The target was a DUF177 domain-containing protein from an unclassified member of the Elusimicrobiota, possibly a single domain of a longer chain. Its binding site centred on a helix and the loop that follows it.

Target sequence: MSSEFRFPLTDAKENGQMAVSAKTAPETFPDALSEGALKGPVSLVGMILAVDDEASFTGTAAGRWTFECTRCLKPLELEWTAPIEAMVPIDGGPMDLTDEVRQSIALAQPMKVLCRPDCKGLCAVCKKNRNEVDCGHPEGLAGDGVPGGGFTETRKPRLTPRPHKG

The starting design was a 76-residue minibinder that laid a β-sheet against this site.

Starting sequence: RRYVEYDGRRYRITRYKRYYDDDDDLLYLQAVATDDRNSRPLYVFRLRFDPYDYDYDDYRFEGRDRDGRRYRIYLR

Backbone model:
């Protein structure tokens, strides 16, 4: 399936460069996010340069996405950008940036998203949103981060001693 | 050369980033990977480290998912 991010290199080869400004539907990237969702169109803006037998692209992909707050799980809609760079040989075919954008969106996913800087999160005992109610329970550990294709959290031996929490 | 071992499988890392978050004093590592046999789908692996609770080997990282399954990440 072709996408709006495939660019014939005819103009870049003839003129040394070509400007790129394109948009595609978020459904073009169904597996770029492991949690959350792309919202609205994904744009790609940049420049293709043709030098010798190679074409290079430098630019930015941008759009909006939704995620849940890492601490209280409230949904958030945010703007995102991702730098896009690629280089291919000029072999008569188009420069297809679809997979490069897909992987760059995946890498641009935030590891921590907060609805507010001082989000209190969910109560470890009753699971109520501490930003909205005071349940009276003691504060627990922060929740896990946002998972990708697999959520991961690692603990390793310490560099320096820290007090053990009971 | 860069990969994730998880649940008996190996995933090839195509991109990663890491950063230190001053607000919670943790190191974060995010890796984008593919199956060895197929460039689709993408997998995103995330690690959080307490820098005071781990041995510094910036090339090997270990963690567990929410179900307790272990993984290892190699960046060499």
């Amino acid at each position: 399936m072709s996408s709006e991010f495939r660019f014939p290199l005819t103009d870049a080869k003839e003129n040394g460069q070509m400007a790129v400004s394109a948009k595609t539907a978020p459904e073009t990237f169904p597996d770029a996010l492991s949690e959350g969702a792309l919202k609205g169109p994904v744009s790609l803006v940049g420049m293709i340069l043709a030098v010798d037998d190679e074409a290079s692209f430098t630019g930015t992909a941008a759009g909006r996405w939704t995620f849940e707050c890492t601490r209280c799980l409230k949904p958030l809609e945010l703007e995102w950008t991702a730098p896009i760079e690629a280089m291919v040989p000029i072999d008569g075919g188009p420069m297809d940036l679809t997979d490069e954008v897909r992987q760059s969106i995946a890498l641009a996913q935030p590891m921590k998203v907060l609805c507010r800087p001082d989000c209190k999160g969910l109560c470890a005992v009753c699971k109520k949103n501490r930003n909205e109610v005071d349940c009276g329970h003691p504060e627990g550990l922060a929740g896990d981060g946002v998972p990708g294709g697999g959520f991961t959290e690692t603990r390793k031996p310490r560099l320096t001693p820290r007090p053990h929490k009971g | 050369r860069r990969y994730v071992e998880y649940d008996g499988r190996r995933y090839r890392i195509t991109r990663y980033k890491r950063y230190y978050d001053d607000d919670d004093d943790l190191l974060y590592l995010q890796a984008v990977a593919t199956d060895d046999r197929n460039s689709r789908p993408l997998y995103v692996f995330r690690l959080r480290f307490d820098p005071y609770d781990y041995d510094y080997d910036d090339y090997r990282f270990e963690g567990r998912d929410r179900d307790g399954r272990r993984y290892r990440i190699y960046l060499r």

All structures and outcomes were computed rather than measured, each effect reflecting how a predicted interface was rated. Every mutant was compared with its parent, the best design up to that point.

The first mutant swapped Lys17 to Tyr in the binder's second strand. The lysine had rested on target Leu107 and hydrogen-bonded to its backbone. The mutant was predicted to underperform the parent and was set aside. It could not be placed reliably on the target, which suggested that a rigid ring was a poor substitute for a flexible hydrogen-bond donor here.

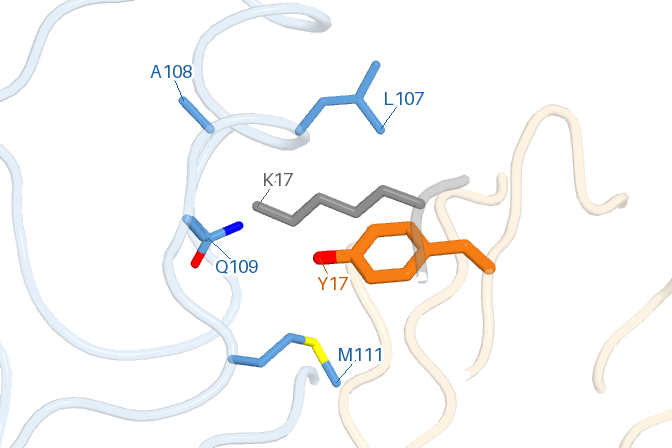
Lys17 to Tyr, with the old side chain in gray, the new one in orange, and target Leu107, Ala108, Gln109 and Met111 in blue. Dashes in these pictures mark polar contacts in a single prediction; some don't hold up in repeat predictions, and the text doesn't count them.

Arg46 to Val changed a fourth-strand residue that lay against target Met111. The computed effect on binding was detrimental, and the parent was retained. Valine still touched Met111, but the binder shifted, gaining a salt bridge from its Asp24 to target Arg71 and losing the hydrogen bond from its Gln30 to the backbone of target Leu107. The longer arginine may have helped to keep the sheet in register.

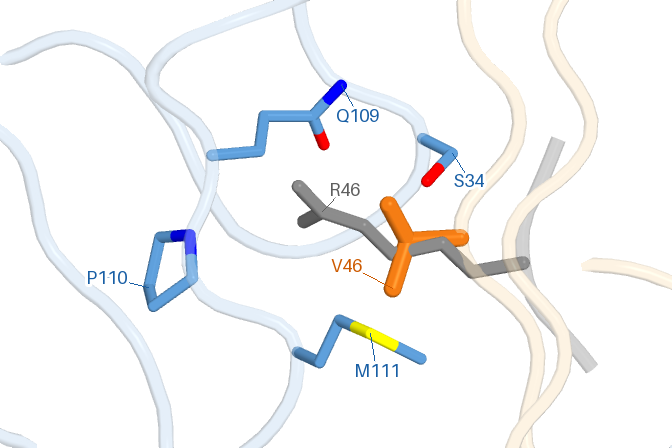
Arg46 to Val near target Gln109, Pro110 and Met111, with the parent laid onto the mutant's pose.

Thr34 to Arg altered a third-strand position that had no consistent contact with the target. The swap appeared to improve predicted binding, and this mutant became the parent. The arginine formed a salt bridge with target Asp99, although it also came near the positive charge of target Arg102. In the adjusted pose, binder Arg40 moved away from that charge and binder Arg46 hydrogen-bonded to the backbone of target Pro110. Reaching an acid that threonine could not engage probably outweighed the new repulsion.

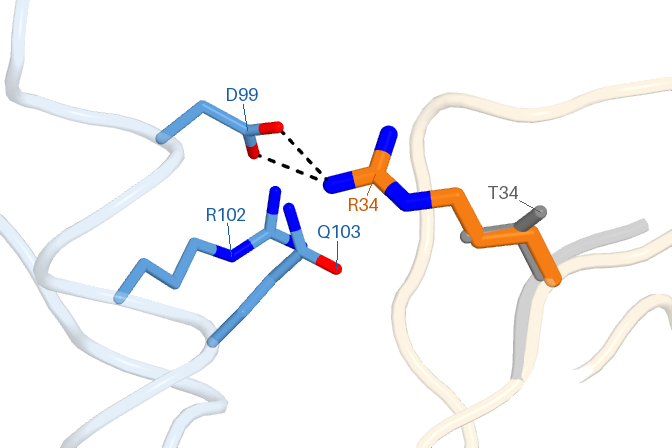
Thr34 to Arg near target Asp99, Arg102 and Gln103, with the parent laid onto the mutant's pose.

Leu47 to Ala shortened a fourth-strand side chain that had packed against target Phe151. The mutant was predicted to outbind its parent and replaced it. Alanine made no steady contact, but the binder settled with Tyr19 on target Met111 and Tyr52 on target Arg162, while its Gln30 gave up a hydrogen bond to the backbone of target Ala106. The benefit was presumably indirect, since the contacts at position 47 did not explain it.

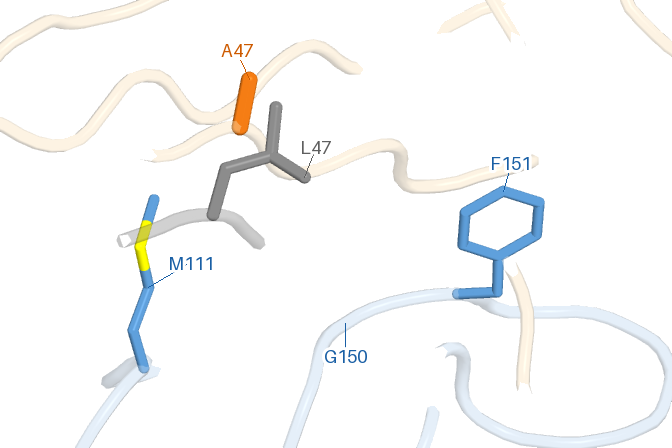
Leu47 to Ala, with target Met111, Gly150 and Phe151.

The next mutant combined Tyr16 to Ile, in the second strand, with Tyr43 to Arg, in the fourth. Tyr16 had only grazed target Leu107, and Tyr43 had no regular partner. The modelled effect on binding was detrimental, so neither swap was kept. The new residues engaged the target no more than the old ones, and binder Tyr28 gained contact with target Phe151. These contacts did not account for the decline, nor could it be assigned to either swap.

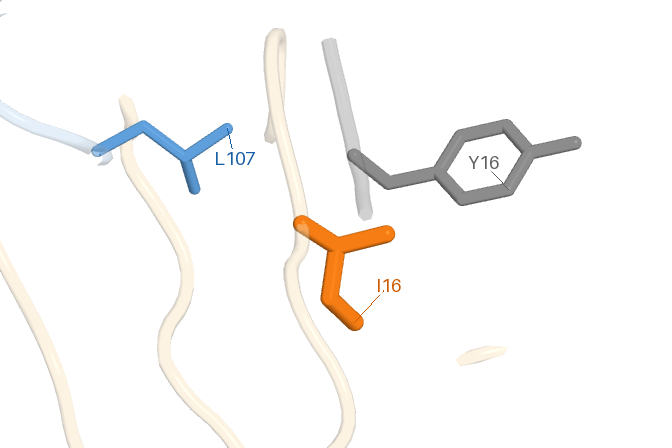
Tyr16 to Ile, with target Leu107.

Gln30 to Asn, in the third strand, was paired with Arg66 to Lys, in a loop. Gln30 had hydrogen-bonded to the backbone of target Leu107 and Gln109 and leaned on Met111, whereas Arg66 had no lasting contact. Together the swaps appeared to impair predicted binding severely, and both were dropped. Asn30 kept both hydrogen bonds and touched Leu107 and Met111, and Lys66 met target Ser34, but the backbone of binder Arg40 lost its bond to target Arg102. The shorter amide may have drawn the sheet out of position, although its effect was not isolated.

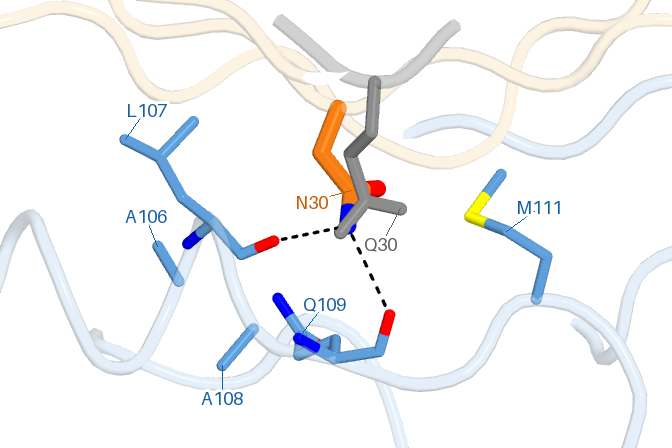
Gln30 to Asn, with target Ala106, Leu107, Gln109 and Met111.

Lys17 to Thr returned to the second-strand lysine that both packed against target Leu107 and bonded to its backbone. This mutant was predicted to fall far short of the parent and was discarded. Threonine preserved the packing but not the hydrogen bond. Binder Arg15 gained a bond to target Gln103, while binder Tyr52 left target Arg162. Taken with the tyrosine result, this suggested that the position needed lysine's ability to deliver a donor to the target backbone.

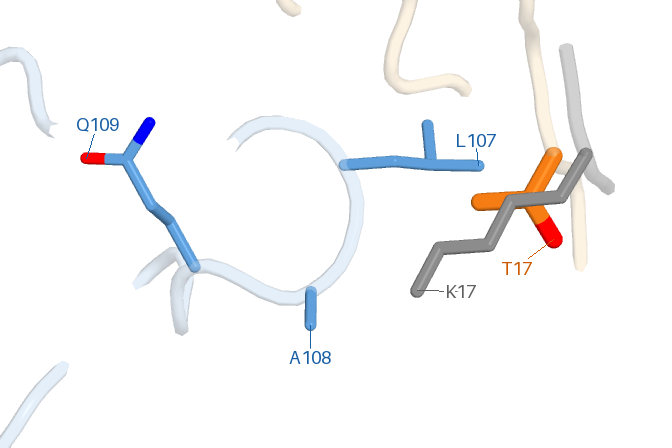
Lys17 to Thr, with target Leu107, Ala108 and Gln109.

Arg15 to Lys, in the second strand, came with Arg48 to Gln, in the fourth. Arg15 had formed a salt bridge with target Glu100 and lain along Gln103 and Leu107, while Arg48 had no stable contact. The predicted effect on binding was favorable, and the double mutant became the parent. Lys15 kept those contacts and also packed against target Ser104, and Gln48 brushed target Pro161 and Arg162. Among other adjustments, binder Gln30 moved its packing from target Met111 to Leu107, and binder Arg40 paired with target Asp31 while again approaching Arg102. Lysine may have fitted the helix more closely, but neither swap could be credited alone.

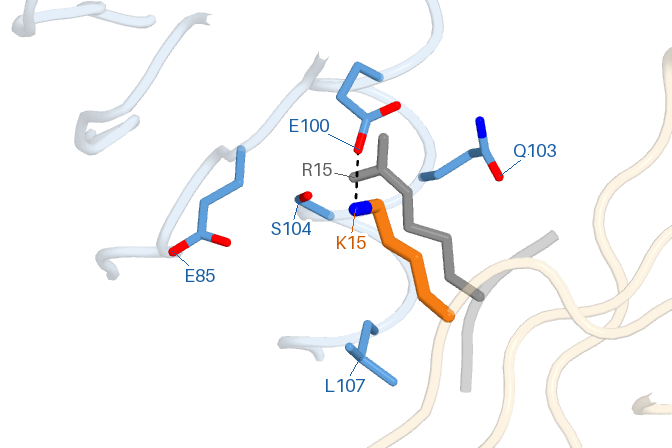
Arg15 to Lys, with target Glu100, Gln103, Ser104 and Leu107.

Val32 to Tyr enlarged a third-strand residue that sat against target Ala106 and Leu107. The swap appeared to weaken modelled binding greatly, and valine was retained. No reliable arrangement of the complex emerged. The likeliest reading was that the space between sheet and helix suited a small hydrophobic side chain and could not take an aromatic ring.

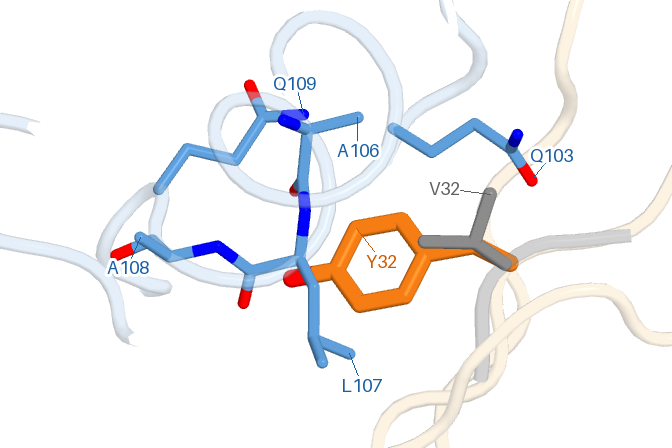
Val32 to Tyr near target Gln103, Ala106 and Leu107, with the mutant laid onto the parent's pose.

Tyr43 to Asp replaced a fourth-strand ring that, in the current parent, rested on target Phe151 and Glu153. The mutant was predicted to underperform by a wide margin and was not kept. The binder adopted a different pose, in which Asp43 only skimmed target Ser34. Aspartate offered little surface to Phe151 and would have put a negative charge near Glu153, and either change could have disfavored the original pose.

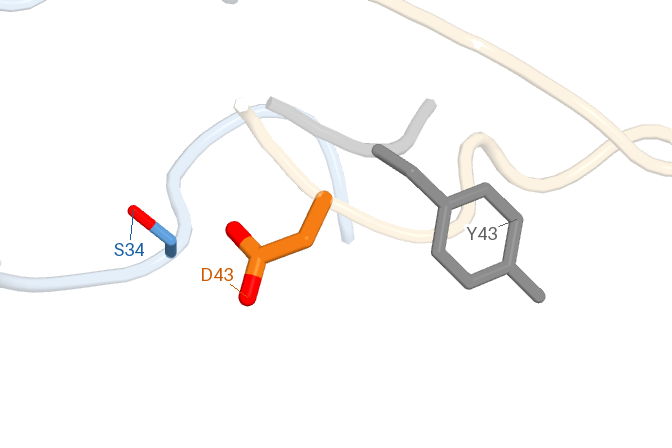
Tyr43 to Asp near target Ser34, with the parent laid onto the mutant's pose.

Tyr43 to Arg, now made alone, replaced the same ring on target Phe151 and Glu153 with a basic side chain. The computed effect on binding was detrimental, though less so than with aspartate, and the parent stood. Arg43 found no steady partner, even in Glu153. Binder Arg46 and Gln48 took up contact with Phe151 and Glu153 respectively, but binder Arg40 lost its salt bridge to target Asp31. Since both charges fared worse, the ring's packing was probably what mattered in this parent.

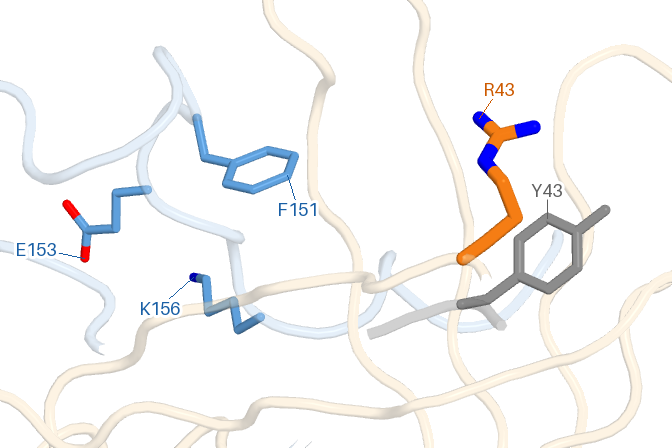
Tyr43 to Arg, with target Phe151, Glu153 and Lys156.

Ala31 to Arg changed a third-strand residue that had made only glancing contact with target Leu107. The swap appeared to impair predicted binding sharply and was rejected. The mutant had no dependable pose. So faint a contact could hardly explain the result, and a long charged side chain between binder Gln30 and Val32 may instead have disturbed the sheet that presented them.

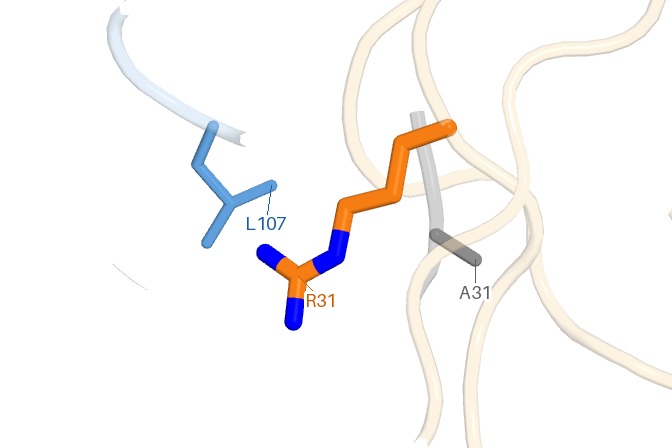
Ala31 to Arg, with target Leu107.

Pro41 to His fell in the loop between the third and fourth strands, where the proline had no persistent target contact. The mutant was expected to bind less well than the parent, which was retained. Histidine lightly touched target Asp31 and Arg102. Binder Arg66 gained a salt bridge with target Glu35, but binder Arg40 lost its bridge to Asp31 and binder Gln30 no longer packed against target Leu107. Proline's rigidity may have held the loop in shape for its neighbours.

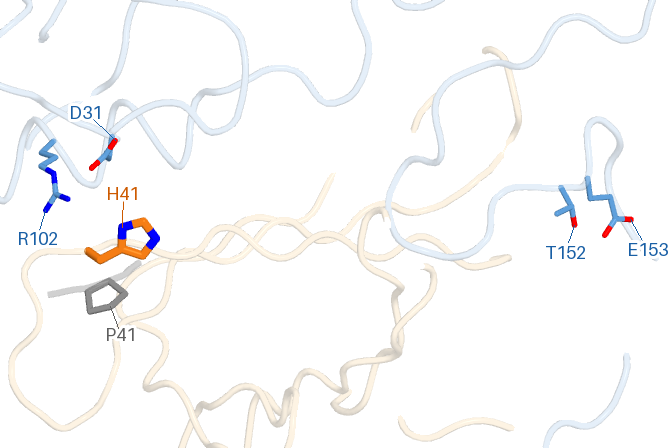
Pro41 to His, with target Asp31, Arg102, Thr152 and Glu153.

Arg34 to Leu replaced the third-strand arginine that paired with target Asp99 and lay near Arg102. The predicted effect on binding was unfavorable, so arginine stayed. Leucine made only marginal contact with target Arg102 and Gln103. As in the comparison with threonine, the salt bridge seemed to be worth more than relief from the nearby like charge.

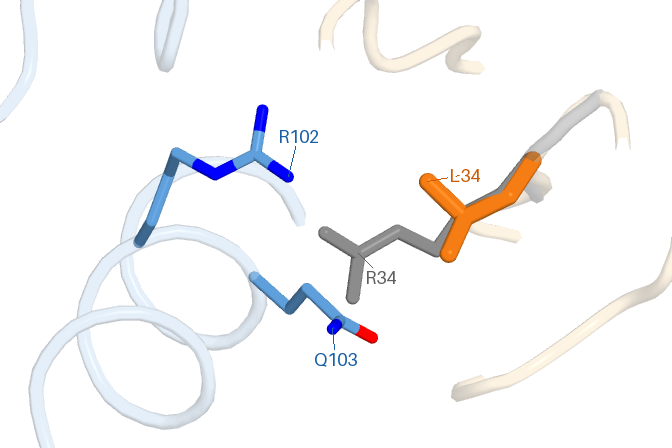
Arg34 to Leu near target Arg102 and Gln103, with the parent laid onto the mutant's pose.

Leu42 to Pro altered a loop residue that had lain across target Arg102 and Gln103. The swap appeared to reduce computed binding greatly and was not carried forward. The binder docked differently, with proline touching Arg102 but no longer Gln103. Proline has less reach than leucine and restricts the backbone, so it probably both covered less of the helix and reshaped the loop.

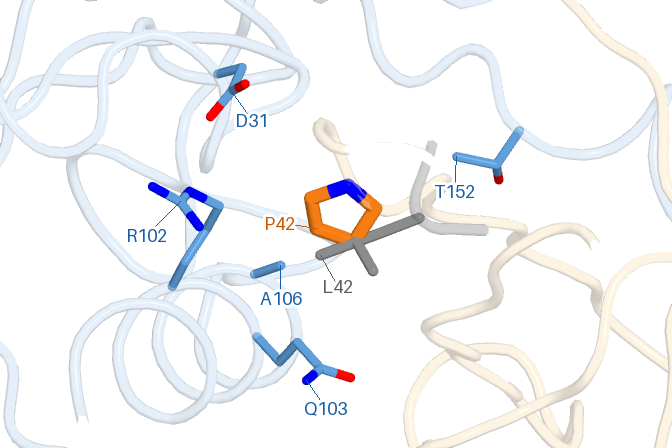
Leu42 to Pro, with target Asp31, Arg102, Gln103 and Ala106.

Asp23 to Asn neutralized a loop residue that had packed against target Lys112 and formed a salt bridge with it. The mutant was predicted roughly to match the parent, which remained in place. Asparagine made no sustained contact with the target. The salt bridge therefore seemed to contribute little, as is common for ion pairs exposed to water.

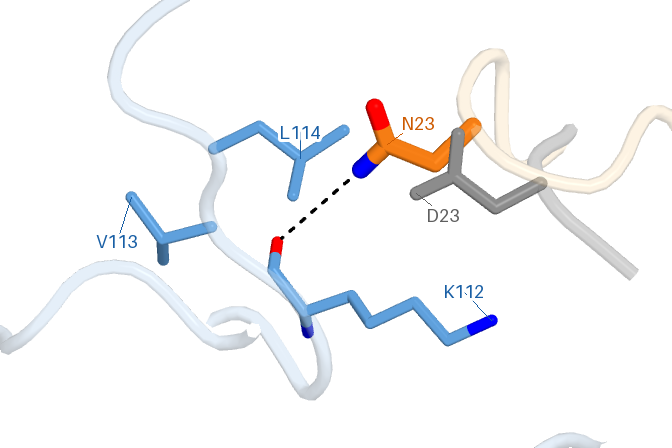
Asp23 to Asn, with target Lys112, Val113 and Leu114.

The best design of the series carried Arg15 to Lys, Thr34 to Arg, Leu47 to Ala and Arg48 to Gln. It ranked far above the starting design in predicted binding, and its interface was modelled with confidence.

Final sequence: RRYVEYDGRRYRITKYKRYYDDDDDLLYLQAVARDDRNSRPLYVFRAQFDPYDYDYDDYRFEGRDRDGRRYRIYLR

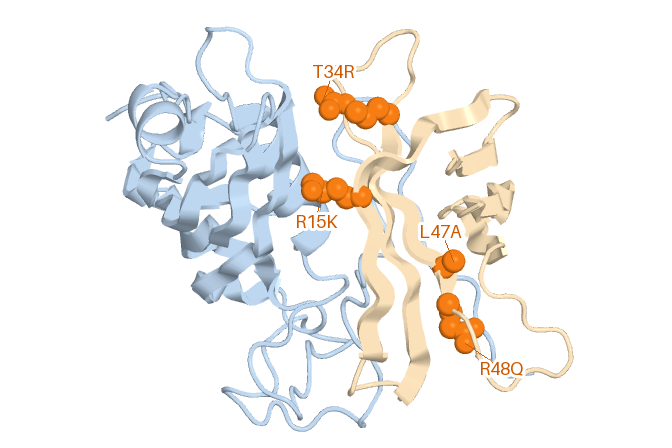
The final complex, with the target in pale blue, the binder in pale orange, and the side chains that differ from the start as orange spheres.

Overall, the predictions favored a sheet fitted closely to the target helix around Leu107. On the binder, this meant a small hydrophobic residue at position 32, against target Ala106 and Leu107, and long hydrogen-bond donors, Lys17 and probably Gln30, reaching the backbone at the end of the helix. Basic residues at positions 15 and 34 complemented target Glu100 and Asp99. Binder Leu42, preceded by Pro41, covered target Arg102 and Gln103, while the aromatic Tyr43 lay on target Phe151 and the long Arg46 on target Met111. Alanine was preferred to the larger alternatives tried at positions 31 and 47, and the peripheral salt bridge to target Lys112 appeared dispensable. The predictions disfavored bulk at binder positions 31 and 32, shorter side chains at 17, 34 and 46, a ring at 17, charge at 43, and either removing proline at 41 or introducing it at 42.